Designing a minibinder against a MarR family regulator

A phenylalanine near the start of the target chain lies against two binder helices at once. The target is a MarR family DNA-binding transcriptional regulator from Actinomycetes, and the binder has 79 residues. Every structure and outcome here is computed, by predicting the complex and scoring its interface; none is measured.

Target sequence: MAPNTAPNTDFIAAAKTNWEKHGWGDAASGMATLTSVVRVAQMMRTRCEQTLAPFGISFARYELLTLLHFTRHGALPMSKISERLQVHPASVTHTVARLERDGLVRRGSSAEDKRVILVSITDQGIALVKAATPELNAVFRNLGLTKDAQEDLYQICSDFRRIAGDF

Starting binder: MTVNEQLEAAYQRLQQLAADGEATKKSFKDFRRELEQILEDNEPDSDDPAELEQIVRDYRLLGWVVRMAVFGSSGDDDD

Predicted complex (target, then binder):
Amino acid sequence: MAPNTAPNTDFIAAAKTNWEKHGWGDAASGMATLTSVVRVAQMMRTRCEQTLAPFGISFARYELLTLLHFTRHGALPMSKISERLQVHPASVTHTVARLERDGLVRRGSSAEDKRVILVSITDQGIALVKAATPELNAVFRNLGLTKDAQEDLYQICSDFRRIAGDF
Amino acid sequence: MTVNEQLEAAYQRLQQLAADGEATKKSFKDFRRELEQILEDNEPDSDDPAELEQIVRDYRLLGWVVRMAVFGSSGDDDD
Repeated sequence: MAPNTAPNTDFIAAAKTNWEKHGWGDAASGMATLTSVVRVAQMMRTRCEQTLAPFGISFARYELLTLLHFTRHGALPMSKISERLQVHPASVTHTVARLERDGLVRRGSSAEDKRVILVSITDQGIALVKAATPELNAVFRNLGLTKDAQEDLYQICSDFRRIAGDF
Repeated sequence: MTVNEQLEAAYQRLQQLAADGEATKKSFKDFRRELEQILEDNEPDSDDPAELEQIVRDYRLLGWVVRMAVFGSSGDDDD
């Protein structure tokens, strides 16, 4: 962040101190850690959305387009999209409808089973992914952490996920 | 402004009131109300309404943390 940005009060740190003063010192570090992770996730999400805004897409739309683009034939059944993205089918339906309106994907029936809706990325969709990805990669390259701090955070998160059974 | 930018702006205004020593209990109630209004206005057009609801809940948590920073030792609980 630029050094001439006005500093804000660190309210998470102040809340931690008050947790300690209230007699909950055993839990204060955990409370501050949990809320810090929530805040950092929001900040990272916002950077990604801000980066994608000039391209006219949300991160949800970008994810769907990249899923299709990296799929062998650029196409997937609606149910597979929901499965692969881990989002509710209604959300996929909303996103696909908006992408199709903008010419970025198209829907069609499967030749094998006409009840199956197949979603395919268009050339315009591919072009958008190719234009947006370098800008999003710039965000990934510059999270505002040193290289060592970034690796440490990644490892801490990986350990948490392993212990919790996420993999 | 994207929905995420609207939520962030509301949060920044709350933090500024608190930093200036001007946040009241009403400020925190107004913040929660503003979050709910942003959700109501944007959820019908959202690509992922469930994710938007979770993001709003996360901002409610962060607002509660600011409240605890400002009023935490008083023991006063409006929730």

That phenylalanine, target Phe11, meets binder helices 1 and 3. Farther along, target Arg39, Arg45, Arg61 and Arg98 pair with acidic binder residues. Each candidate mutates the incumbent, the best design so far. Residues belong to the binder unless marked as the target's.

1. How is binding expected to change with alanine in place of both Ser46 and Met68? Result: it likely improves, and this candidate becomes the incumbent. Ala68 gives up packing against target Trp19 but keeps its backbone hydrogen bond to target Asn18, while loop position 46 still grazes target His94. Ile55 gains a backbone hydrogen bond to target Gln42, and Asp45 loses its salt bridge to target Arg98. These mixed changes do not clearly explain the gain.

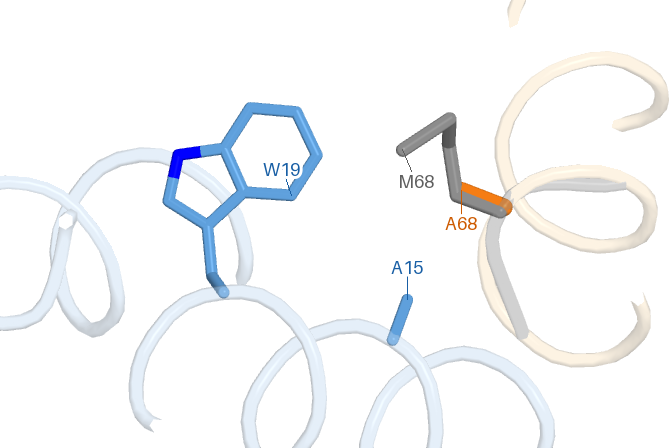
Alanine (orange) in place of Met68 (gray), with target Ala15 and Trp19 in blue. The close-ups each come from a single predicted structure, whose polar contacts are dashed; the discussion ignores those that don't recur across predictions.

2. Could arginine in place of Glu5 and glutamate in place of Asp45 give a tighter hold? Result: no, the predicted hold stays similar, and the incumbent remains. Position 5, in helix 1, only brushes target Gln50 with either charge, which may explain its tolerance. Glu45, in helix 2, loses the backbone hydrogen bond to target Arg98, apparently at little cost.

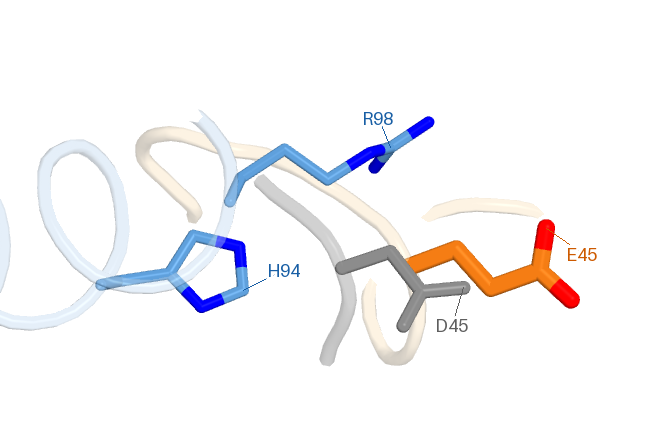
Glutamate in place of Asp45, with target His94 and Arg98.

3. Might tyrosine in place of Gln12 make binding poorer? Result: no, modelled binding is similar, and the mutation is not kept. The ring reaches from helix 1 to target Thr5, whereas glutamine has no lasting partner. Asp58 gains a hydrogen bond to target Gln42 as Ile55 loses its own. New contacts need not bring a net benefit.

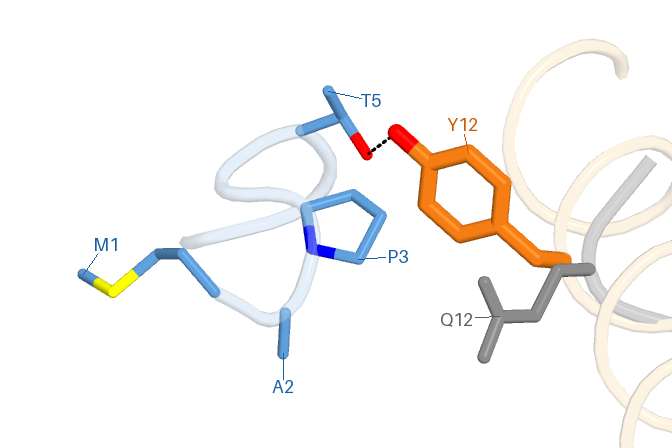
Tyrosine in place of Gln12, with target Met1, Ala2, Pro3 and Thr5.

4. Does binding survive intact with leucine in place of Glu43? Result: no, it is predicted to weaken, so Glu43 stays. Neither side chain at this helix 2 position consistently reaches the target. Ile55 loses its bond to target Gln42, but that also happens in candidates 2 and 3 without harm, so the contacts leave the decline unexplained.

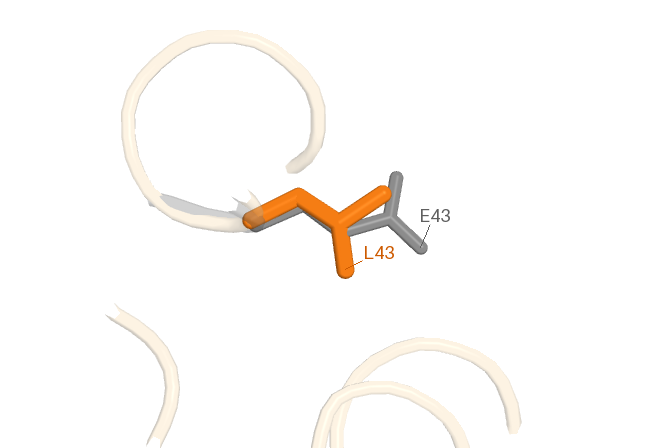
Leucine in place of Glu43, with no target residue near enough to draw.

5. Is valine in place of Glu8, with glycine in place of Ala50, an upgrade over the incumbent? Result: no, it is a predicted downgrade, and both are dropped. Position 8, in helix 1, trades a salt bridge with target Arg39 for packing against target Thr46. Position 50 stays off the interface, though glycine could loosen helix 3. This pair alone cannot tell us which mutation is responsible.

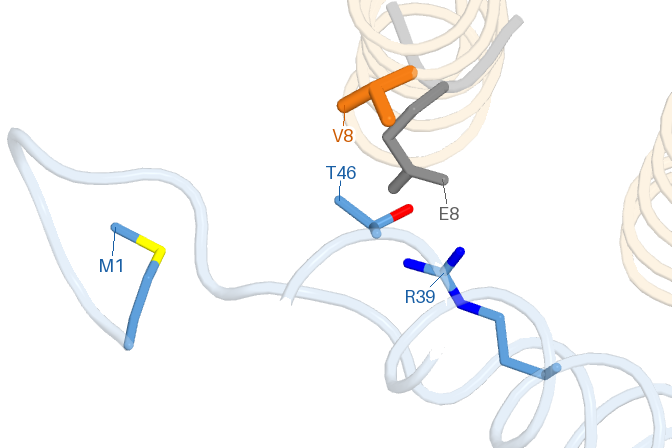
Valine in place of Glu8, with target Met1, Arg39 and Thr46.

6. What should we expect from valine in place of Glu8 alone? Result: predicted binding is impaired, and the incumbent stands. Again the salt bridge to target Arg39 disappears, and Ala19 slips from target Phe11. Valine thus does harm without the glycine, probably because a nonpolar contact with target Thr46 cannot replace the charge pair.

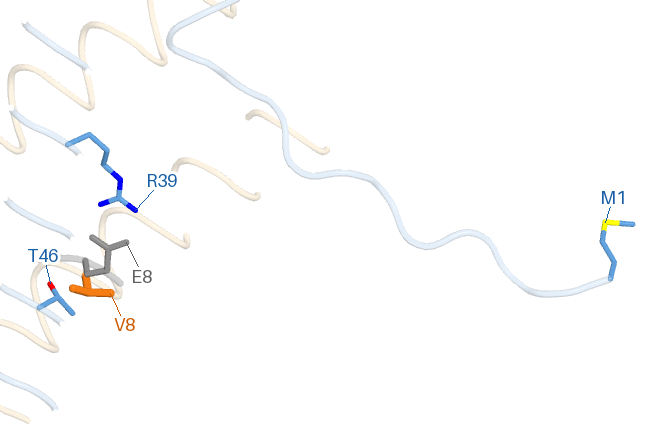
Valine alone in place of Glu8, with target Met1, Arg39 and Thr46.

7. Could glutamate in place of Asp48 and phenylalanine in place of Val66 tighten the hold? Result: no, the computed hold is far looser, and neither is kept. Loop residue 48 loses its hydrogen bond to target Ser91 and extends to target Ala60, near the like charge of target Glu63. Phe66, in helix 3, still meets target Phe11, but Gln15, Ala18 and Ala19 no longer do. Repulsion and crowding are both plausible causes.

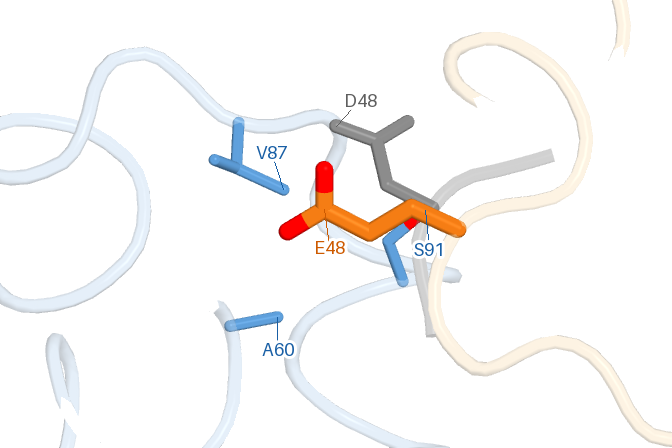
Glutamate in place of Asp48, with target Ala60, Val87 and Ser91.

8. Might the candidate with methionine in place of Leu62 bind more poorly? Result: no, it is predicted to bind better and becomes the incumbent. From helix 3, methionine keeps leucine's contacts with target Val38 and Arg39 and adds target Ile12. Nearby, Leu61 gains target Val38 and Trp64 gains target Met31. The longer, flexible side chain probably fits this largely nonpolar surface more closely.

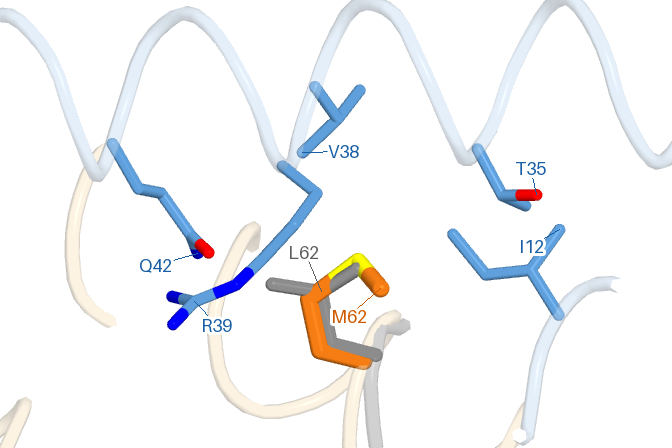
Methionine in place of Leu62, with target Ile12, Thr35, Val38, Arg39 and Gln42.

9. Does binding survive valine in place of Ala19 and asparagine in place of Asp48? Result: yes, it is modelled as intact but no better, so the incumbent stays. Val19, in helix 1, settles against target Thr9 and Phe11, which alanine only skims. Asn48 preserves the hydrogen bond to target Ser91, suggesting that this position can do without a negative charge.

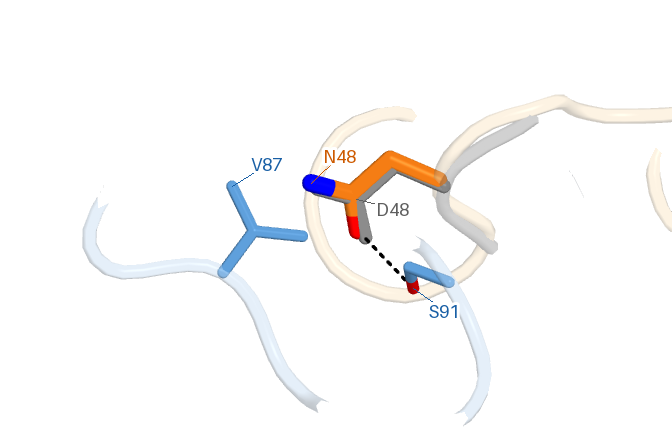
Asparagine in place of Asp48, with target Val87 and Ser91.

10. Is glutamate in place of Asp47, with leucine in place of Tyr59, an upgrade? Result: no, it is a large predicted downgrade and is discarded. In the loop, Glu47 keeps the salt bridge to target Arg61 but loses the hydrogen bond to target Ser58 and contact with target Thr95. Leu59, in helix 3, still touches target Gln42, though Asp58 loses its backbone hydrogen bond there. Either the longer acid or the missing ring could be at fault.

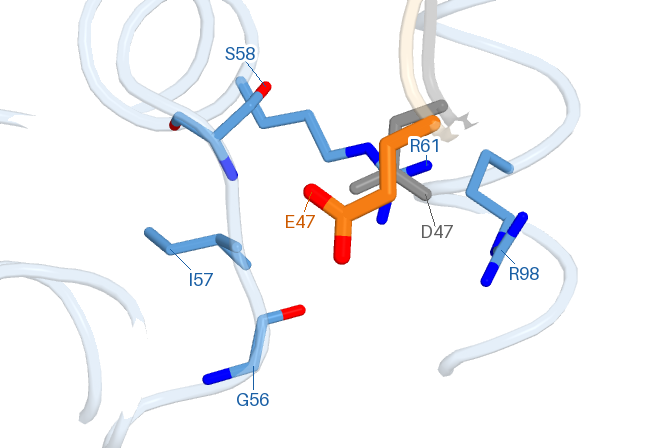
Glutamate in place of Asp47, with the old binder overlaid on the new pose, beside target Ser58, Arg61 and Arg98.

11. How should tyrosine in place of Glu8 compare with the incumbent? Result: binding is expected to be impaired, so Glu8 remains. Tyrosine only grazes target Arg39 and cannot form a salt bridge. A small branched residue and a large aromatic one both fall short here, which points to the negative charge as the useful feature.

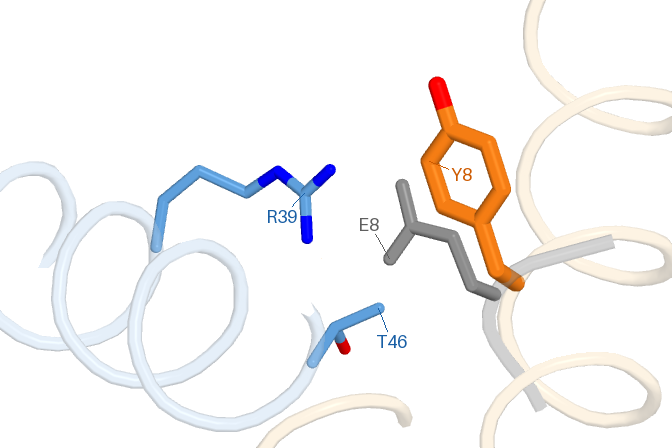
Tyrosine in place of Glu8, with target Arg39 and Thr46.

12. Could glutamate in place of Asp48 and glycine in place of Leu61 strengthen the grip? Result: no, the predicted grip is much looser, and both are rejected. Glu48 again loses the hydrogen bond to target Ser91 and approaches target Glu63. Gly61 removes packing against target Thr35 and Val38 and may destabilize helix 3. Suspicion of Glu48 grows, but the missing leucine could also explain the loss.

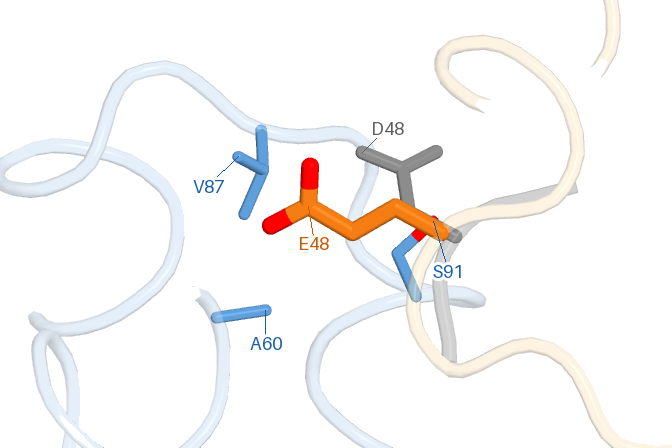
Glutamate in place of Asp48, beside target Ala60, Val87 and Ser91.

13. Might aspartate in place of Asn4 and proline in place of Ser73 weaken binding? Result: no, better binding is expected, and this candidate becomes the incumbent. Asp4, in helix 1, draws closer to target Arg45, Thr46 and Glu49, where attraction to the arginine may offset repulsion from the glutamate. Serine scarcely reaches target Asn18, whereas Pro73 nestles its loop against target Asn18, Trp19, His22 and Trp24. Proline often packs well against aromatic rings, but either mutation could supply the gain.

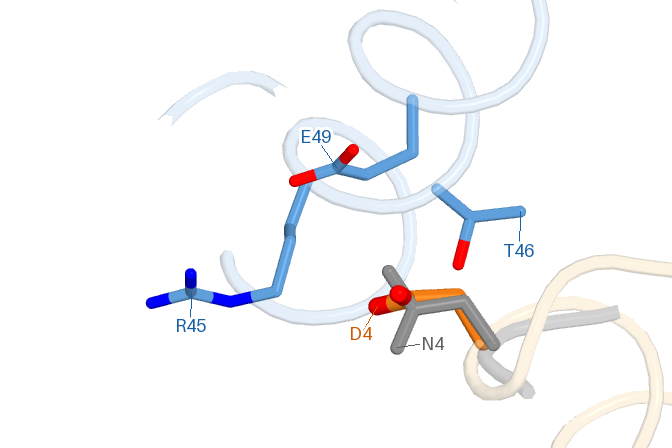
Aspartate in place of Asn4, with target Arg45, Thr46 and Glu49.

14. Does binding withstand tyrosine in place of Asp45 and isoleucine in place of Ala69? Result: no, it is predicted to weaken sharply, and the incumbent holds. Tyr45 gains a backbone hydrogen bond to target Arg98, while Asp47 loses its bond to target Ser58. Ile69 still meets target Phe11, Ala14 and Ala15, but positions 68 and 69 lose their backbone hydrogen bonds to target Asn18. Added bulk may displace helix 3, though the tyrosine could share the blame.

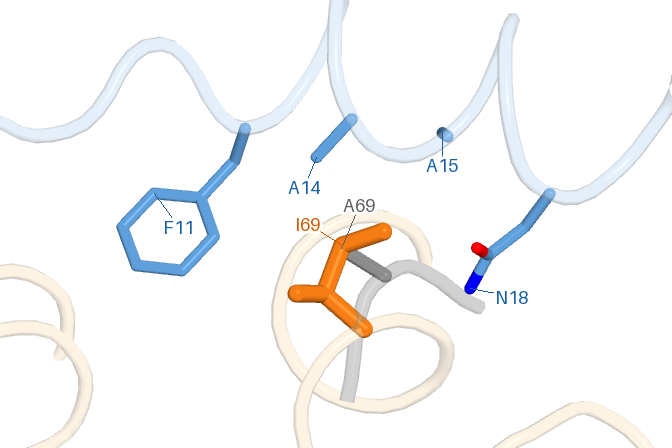
Isoleucine in place of Ala69, with target Phe11, Ala14, Ala15 and Asn18.

15. Is asparagine in place of Asp48, with valine in place of Ile55, an upgrade? Result: no, it is a predicted sideways move and is not adopted. Asn48 eases away from target Ser91, only brushing it and target Val87. Val55, in helix 3, rests against target Arg45 as isoleucine does, so the shorter side chain seems sufficient.

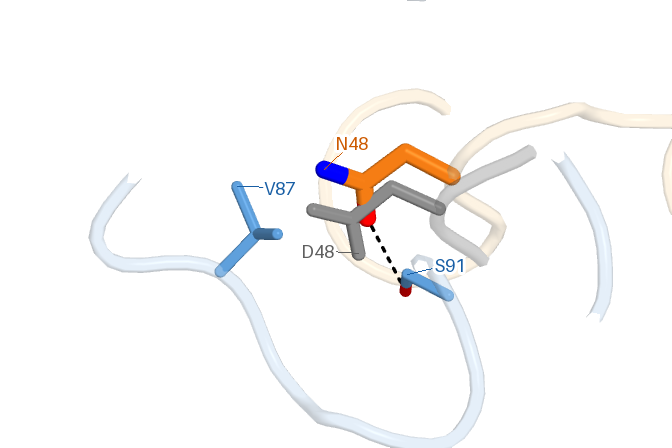
Asparagine in place of Asp48, beside target Val87 and Ser91.

The overall best is candidate 13, carrying Asp4, Ala46, Met62, Ala68 and Pro73. Its interface is confidently modelled, and it is predicted to bind far better than the starting design.

Final binder: MTVDEQLEAAYQRLQQLAADGEATKKSFKDFRRELEQILEDNEPDADDPAELEQIVRDYRLMGWVVRAAVFGPSGDDDD

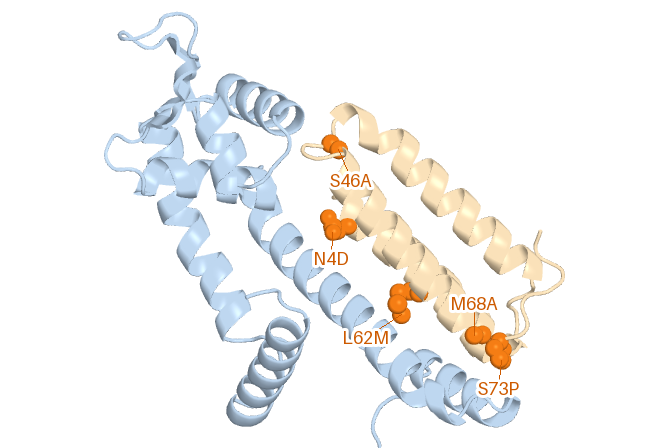
The final complex, with the target pale blue, the binder pale orange and side chains that differ from the start as orange spheres.

What, then, does this target want? The predictions favor a nonpolar face on helix 3, where Leu61, Met62, Val65, Val66 and Ala69 cover target Phe11, Ile12, Ala15, Thr35 and Val38. Around it they favor acids facing arginines: Glu8 with target Arg39, Asp47 with target Arg61, and the untested Glu51 with target Arg45. Single mutations support Met62 and Glu8 most directly. Pro73 against the target's aromatic cluster and Asp4 near target Arg45 are supported only as a pair, as are Ala46 and Ala68.

The predictions argue against removing the charge at position 8 and, for unclear reasons, against leucine at 43. With less certainty, because the mutations come in pairs, they favor keeping short polar side chains at 47 and 48 and tyrosine at 59, while avoiding glycine at 61 and extra bulk at 66 and 69, next to target Phe11.